Student: The target is a carrier domain-containing protein from Myxococcota: MLPSRESPSGEQRMLDAEQLATVLEAFIRQRFRVRADDDGFTRKTNLWEEGYVDSAGVVEVLAFLEEQVGARLPDDLLFEPEFATIDGMARMSLEGT

The starting design is an 85-residue minibinder: PPTPAERERGREKRKLMRAFHPKAPVAVATALQRPTPAASLERVRSILEALIRNIQGDPNFDPEEAARMIAESKELIAQINELLQ

Structure prediction before any mutation:
Amino acid sequence: MLPSRESPSGEQRMLDAEQLATVLEAFIRQRFRVRADDDGFTRKTNLWEEGYVDSAGVVEVLAFLEEQVGARLPDDLLFEPEFATIDGMARMSLEGT
Amino acid sequence: PPTPAERERGREKRKLMRAFHPKAPVAVATALQRPTPAASLERVRSILEALIRNIQGDPNFDPEEAARMIAESKELIAQINELLQ
Repeated sequence: MLPSRESPSGEQRMLDAEQLATVLEAFIRQRFRVRADDDGFTRKTNLWEEGYVDSAGVVEVLAFLEEQVGARLPDDLLFEPEFATIDGMARMSLEGT
Repeated sequence: PPTPAERERGREKRKLMRAFHPKAPVAVATALQRPTPAASLERVRSILEALIRNIQGDPNFDPEEAARMIAESKELIAQINELLQ
């Protein structure tokens, strides 16, 4: 009923927003050196306003998201307030906007 | 007429645009100081083009600030095009 045409070759482990948010959080913590005990860092933290990700890092975050979802993300997403958080990035990357 | 929620969303969008704009020159300067993949420069260029479109499409953006940000973004795009030659 719902088999994807290309599902067999690669595993579709990143099929929902929660799974994407989980790997995205891990990526951001590692790449931008967020400490494990940083109480200000959550999935709802505005990553731009709080300074966790700089402009060079934006390109890296987009590349990571695109690798996970298998598609190019529109650049206009960067200027959507909801996209500035891990939860928002995960949801909007899967919805396409 | 915009609702209060729409006004707040507009202010947040402009805040994001302003936050990206002063950081774009730093990203280009960084590319000059170390090996940077062409795809990364192409992505910054694409984002700058989106920034220009978003500024131009926002009637509430301060006109003098908008003109300055667009002109600076176009200059950065020209620098990126030169780097990609």

How does it sit?

Tutor: All structures and outcomes here are computed, not measured, with effects judged by comparing scores of predicted interfaces. The binder's first helix lays Leu16, Met17 and Phe20 against target Phe79, while Arg9 and Lys13 pair with target Glu80. From the second helix, Ile47 rests on target Leu78, Leu51 meets Phe79, and Arg43 forms salt bridges with target Glu66 and Asp75.

Student: What does K13N do?

Tutor: It ranks far worse. Binder Lys13 lies along target Phe79 and Pro81 and pairs with Glu80, whereas the short, neutral asparagine only grazes Phe79. Binder Arg9 also loses a salt bridge to target Glu82.

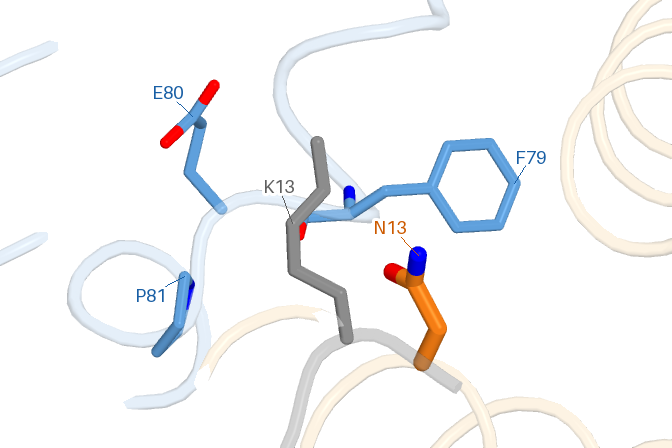
K13N beside target Phe79, Glu80 and Pro81, with the old side chain gray, the new one orange and target residues blue. Dashes in these pictures mark polar contacts in a single prediction; the discussion ignores those that don't recur across predictions.

Student: And R9F, M17F and L51V together?

Tutor: This mutant is predicted to bind far worse. Binder position 9 gives up its salt bridges to target Glu80 and Glu82 and finds no lasting replacement. The new Phe17 and Val51 still touch target Phe79, but binder Lys23 leaves target Ser55. Lost charge pairing may matter, though no swap is isolated.

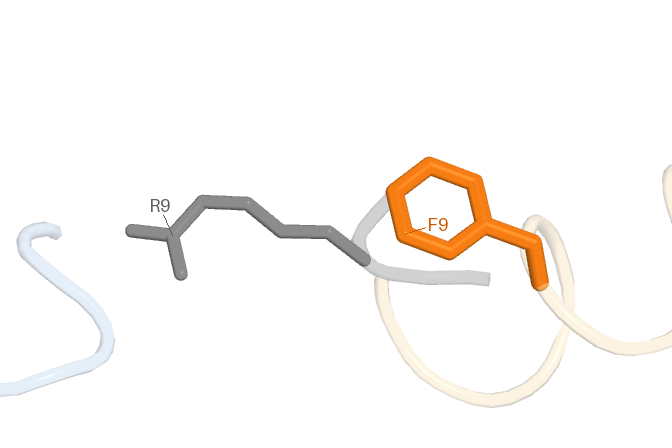
R9F, with the old binder laid onto the new pose and no target residue near enough to draw.

Student: What about L16K, I47M and L51R?

Tutor: They are far inferior by the score, and the binder cannot be placed reliably. The original side chains cover target Trp48, Leu78 and Phe79, so introducing charges against that hydrophobic surface is a plausible cause.

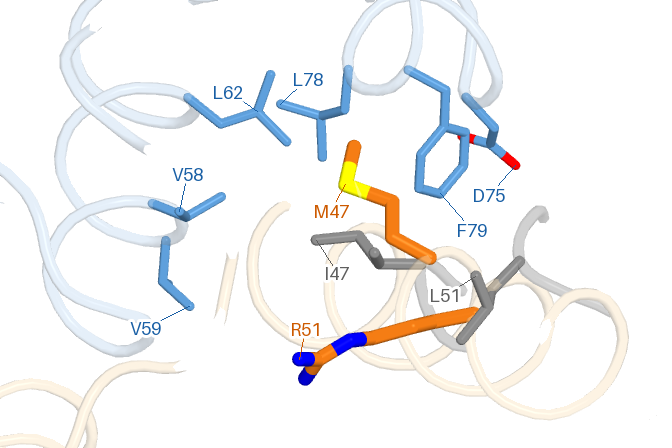
I47M and L51R near target Val58, Leu62, Asp75, Leu78 and Phe79.

Student: How does R43I fare?

Tutor: It ranks far worse, again without a trustworthy pose. Binder Arg43 lies across target Val59 and Leu62, pairs with Glu66 and Asp75, and hydrogen-bonds to the Leu73 backbone. Isoleucine is shorter and cannot supply those polar interactions.

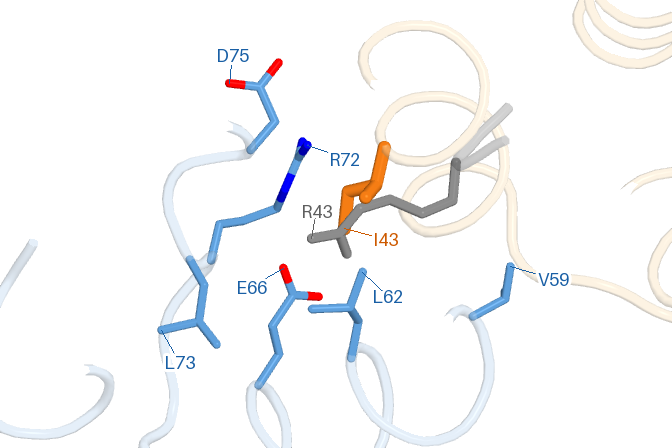
R43I among target Val59, Leu62, Glu66, Arg72, Leu73 and Asp75.

Student: And K13Q?

Tutor: It is expected to reduce affinity greatly. Glutamine keeps the contacts with target Phe79 and Pro81, but the Glu80 salt bridge goes, as does binder Arg9's bridge to Glu82. This suggests that reach without charge is insufficient.

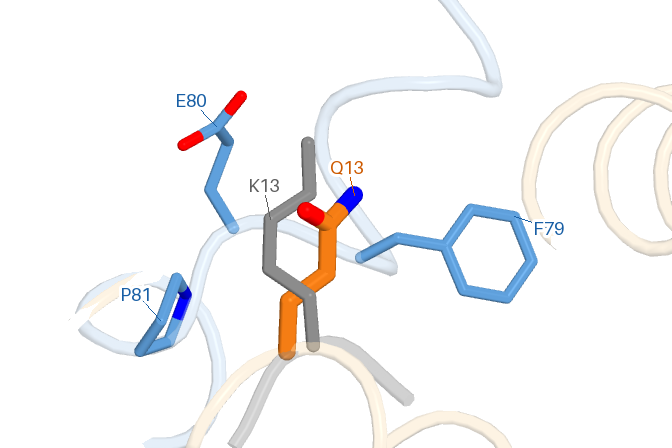
K13Q beside target Phe79, Glu80 and Pro81.

Student: What happens with A19L and A27F?

Tutor: The pair ranks better and replaces the start as the incumbent. Both first-helix alanines hardly reach the target. Now Leu19 rests on target Trp48 and Glu49, Phe27 meets target Ala56, and binder Phe20 gains target Leu78. Larger hydrophobic side chains probably fill unused space, though the credit cannot be divided.

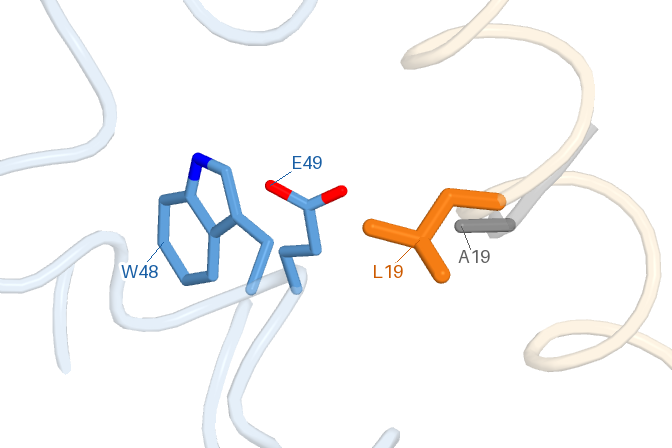
A19L beside target Trp48 and Glu49.

Student: What does K23M do on that background?

Tutor: It is predicted to stabilize the complex and is carried forward. Methionine gives up lysine's hydrogen bond to the target Val53 backbone but stays against Ser55, while binder Phe27 shifts from target Ala56 to Val58. An uncharged chain may be cheaper to shield from water here.

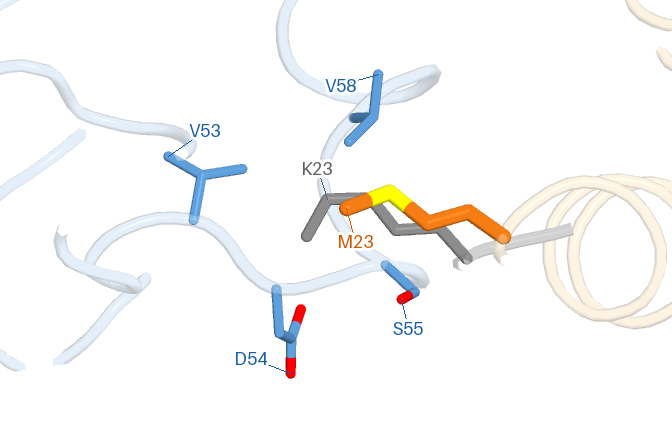
K23M near target Val53, Asp54, Ser55 and Val58.

Student: And K15Y with M23Y?

Tutor: That mutant ranks worse. Binder Tyr15 still touches target Glu49 but lacks lysine's salt bridge, and binder Tyr23 adds target Asp54 to its Ser55 contact. Either the lost charge or the added bulk could be responsible.

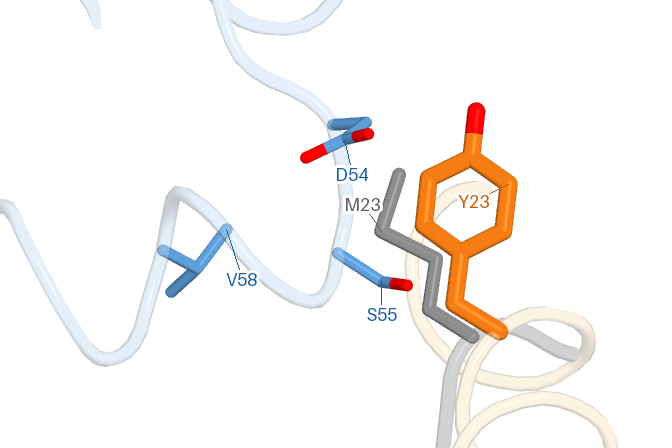
M23Y near target Asp54, Ser55 and Val58.

Student: What about E8R, K13R and A78E?

Tutor: Together they are superior by the score, giving a new incumbent. Binder Arg13 keeps lysine's contacts with target Glu80 and Pro81, and also lies against Phe79 and hydrogen-bonds to its backbone. Binder positions 8 and 78, on the first and third helices, make no persistent target contact before or after. Arginine's broad hydrogen-bonding tip at 13 is the likeliest explanation, but the other swaps may contribute.

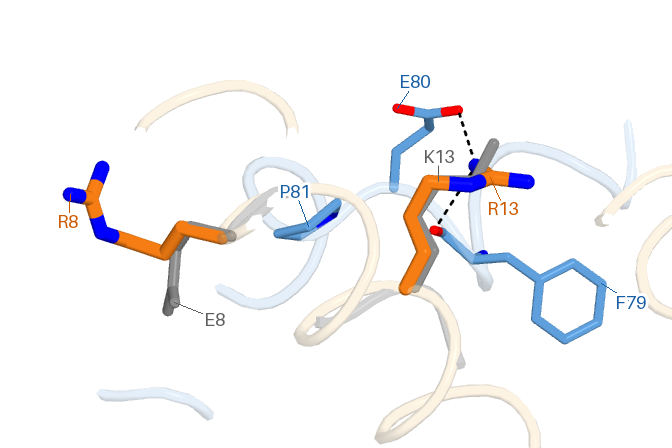
K13R and E8R, with target Phe79, Glu80 and Pro81.

Student: How do L16D and R43E fare?

Tutor: They are predicted to bind far worse, and no dependable pose emerges. In the incumbent, Leu16 covers target Phe79 and Pro81, and Arg43 pairs with target Glu66 and Asp75. The swaps would put one acid against nonpolar rings and another beside like charges, both probably costly.

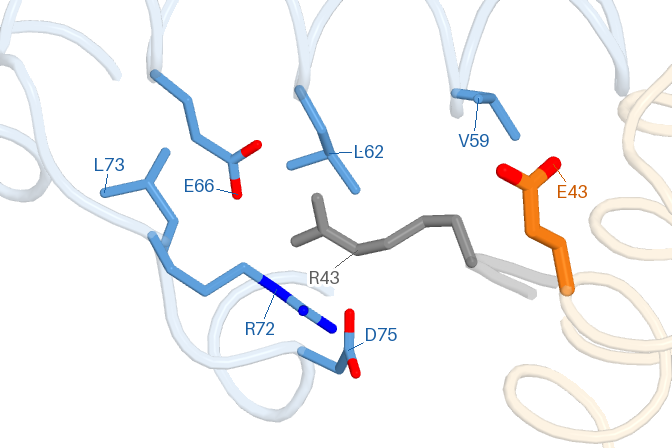
R43E laid onto the earlier design's pose, near target Leu62, Glu66, Arg72 and Asp75.

Student: What does F20Y do?

Tutor: It is expected to reduce affinity. Binder Phe20 nestles among target Trp48, Val58, Leu78 and Phe79, while tyrosine retains only Val58. Its hydroxyl presumably fits poorly in this hydrophobic pocket.

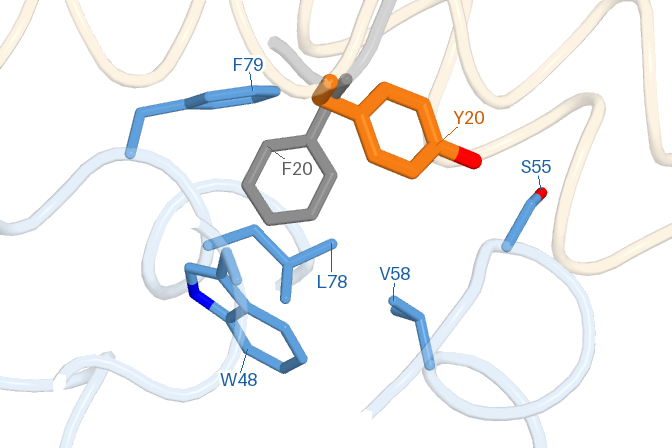
F20Y among target Trp48, Ser55, Val58, Leu78 and Phe79.

Student: And R13H?

Tutor: It ranks worse than the incumbent. Histidine still touches target Phe79 but loses the backbone hydrogen bond, the Pro81 contact and the Glu80 salt bridge. That is consistent with a shorter, mostly neutral side chain.

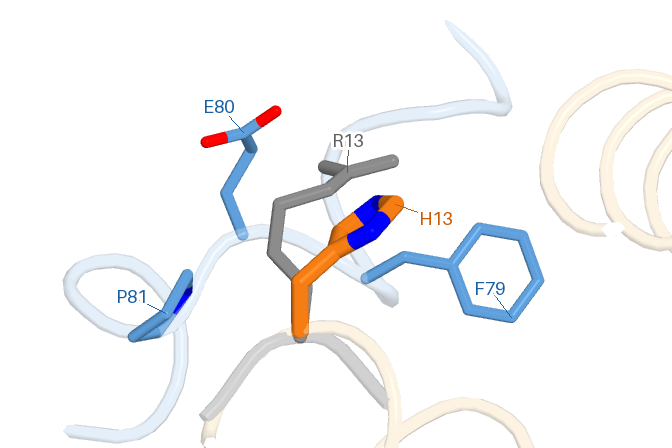
R13H beside target Phe79, Glu80 and Pro81.

Student: What about V26T, R43H and I47R?

Tutor: The score puts this mutant far below the incumbent, and its placement is uncertain. Binder Val26 only brushes target Ser55, so suspicion falls on the other swaps. Histidine probably cannot span target Glu66 and Asp75 as arginine does, and a charged chain replaces the isoleucine lying on target Asp75 and Leu78.

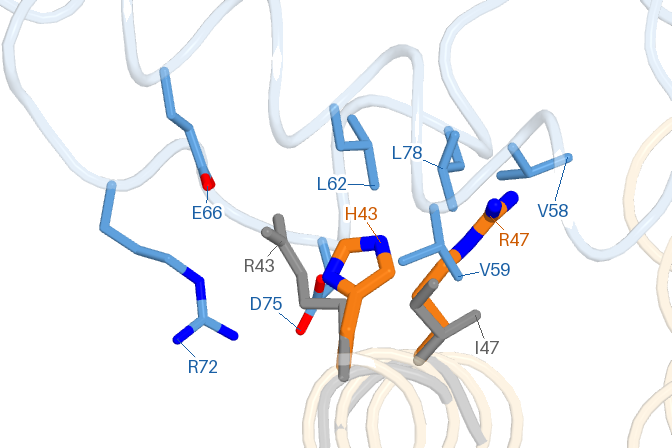
R43H and I47R laid onto the earlier design's pose, near target Leu62, Glu66, Asp75 and Leu78.

Student: How does R43W compare?

Tutor: It is predicted to destabilize the complex. Tryptophan preserves contact with target Val59, Leu62 and Arg72 but forfeits the salt bridges and the hydrogen bond to Leu73. Its broad ring may explain why the setback is milder than with isoleucine, yet arginine's polar interactions still seem to matter.

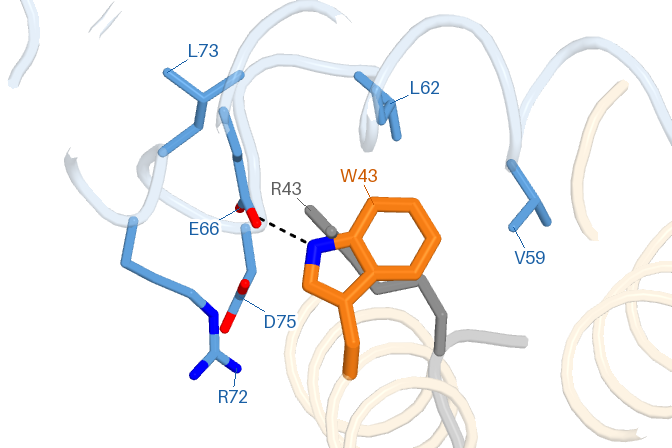
R43W among target Val59, Leu62, Glu66, Arg72, Leu73 and Asp75.

Student: And R13F?

Tutor: It ranks far worse. Phenylalanine keeps only the packing on target Phe79, and binder Arg43 also slips off target Val59 and Leu62. Like asparagine, glutamine and histidine here, it makes no salt bridge with Glu80, which points to a need for positive charge.

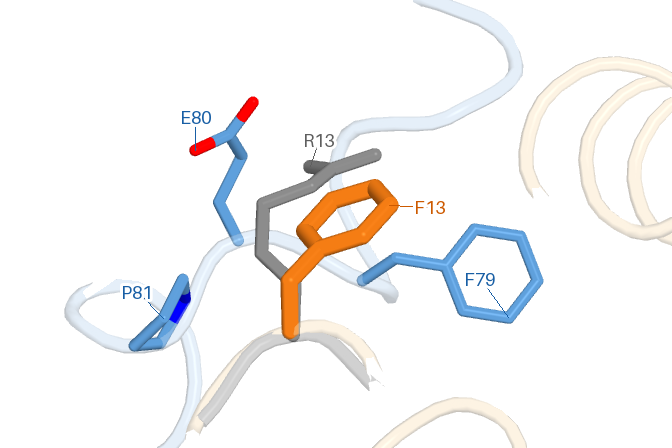
R13F beside target Phe79, Glu80 and Pro81.

Student: What do F20V, F27A and S46N do?

Tutor: A large drop in affinity is predicted. Binder Val20 reaches only Phe79 in the target's pocket, and Ala27 loses target Ala56. Asn46 merely skims target Arg72 and Asp75, where serine makes hydrogen bonds, and binder Leu19 leaves target Trp48. Poorer filling and lost hydrogen bonds could both contribute.

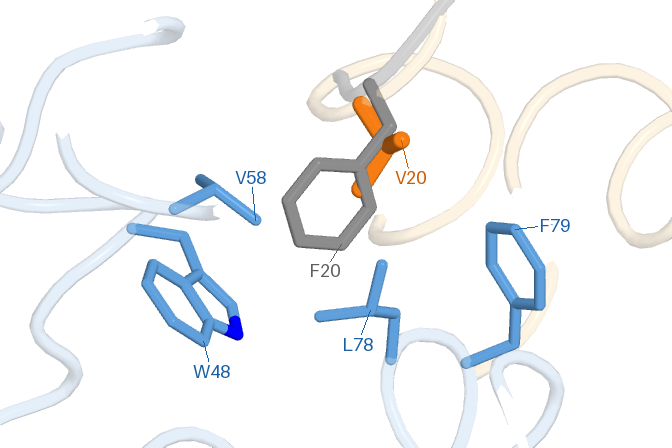
F20V among target Trp48, Val58, Leu78 and Phe79.

Student: Which design is best overall?

Tutor: The incumbent carrying E8R, K13R, A19L, K23M, A27F and A78E, which ranks far better than the start and has a confidently predicted interface.

Its sequence is: PPTPAERRRGRERRKLMRLFHPMAPVFVATALQRPTPAASLERVRSILEALIRNIQGDPNFDPEEAARMIAESKELIEQINELLQ

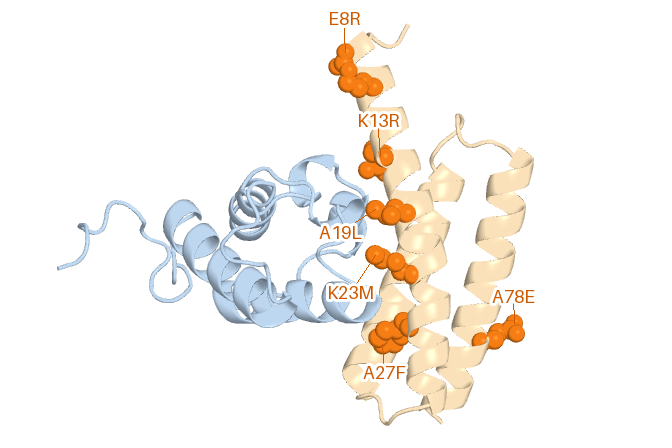
The whole final complex, with the target pale blue, the binder pale orange and side chains that differ from the start as orange spheres.

Student: So what does this target want from a binder?

Tutor: The predictions favor a hydrophobic center flanked by long, positive side chains. Binder Phe20 fills the pocket of target Trp48, Val58, Leu78 and Phe79, supported by binder Leu16, Ile47 and Leu51. On one side, binder Arg43 pairs with target Glu66 and Asp75. On the other, arginine or lysine at binder position 13 reaches target Glu80. Along the first helix, the predictions also favor Met23 and, as a pair, Leu19 and Phe27.

They argue against neutral side chains at 13 or 43 and a hydroxyl on the ring at 20. Less certainly, because those swaps come in groups, they disfavor charges at 16, 47 or 51, smaller side chains at 20 and 27, and giving up the polar contacts of binder Arg9, Lys15 and Ser46.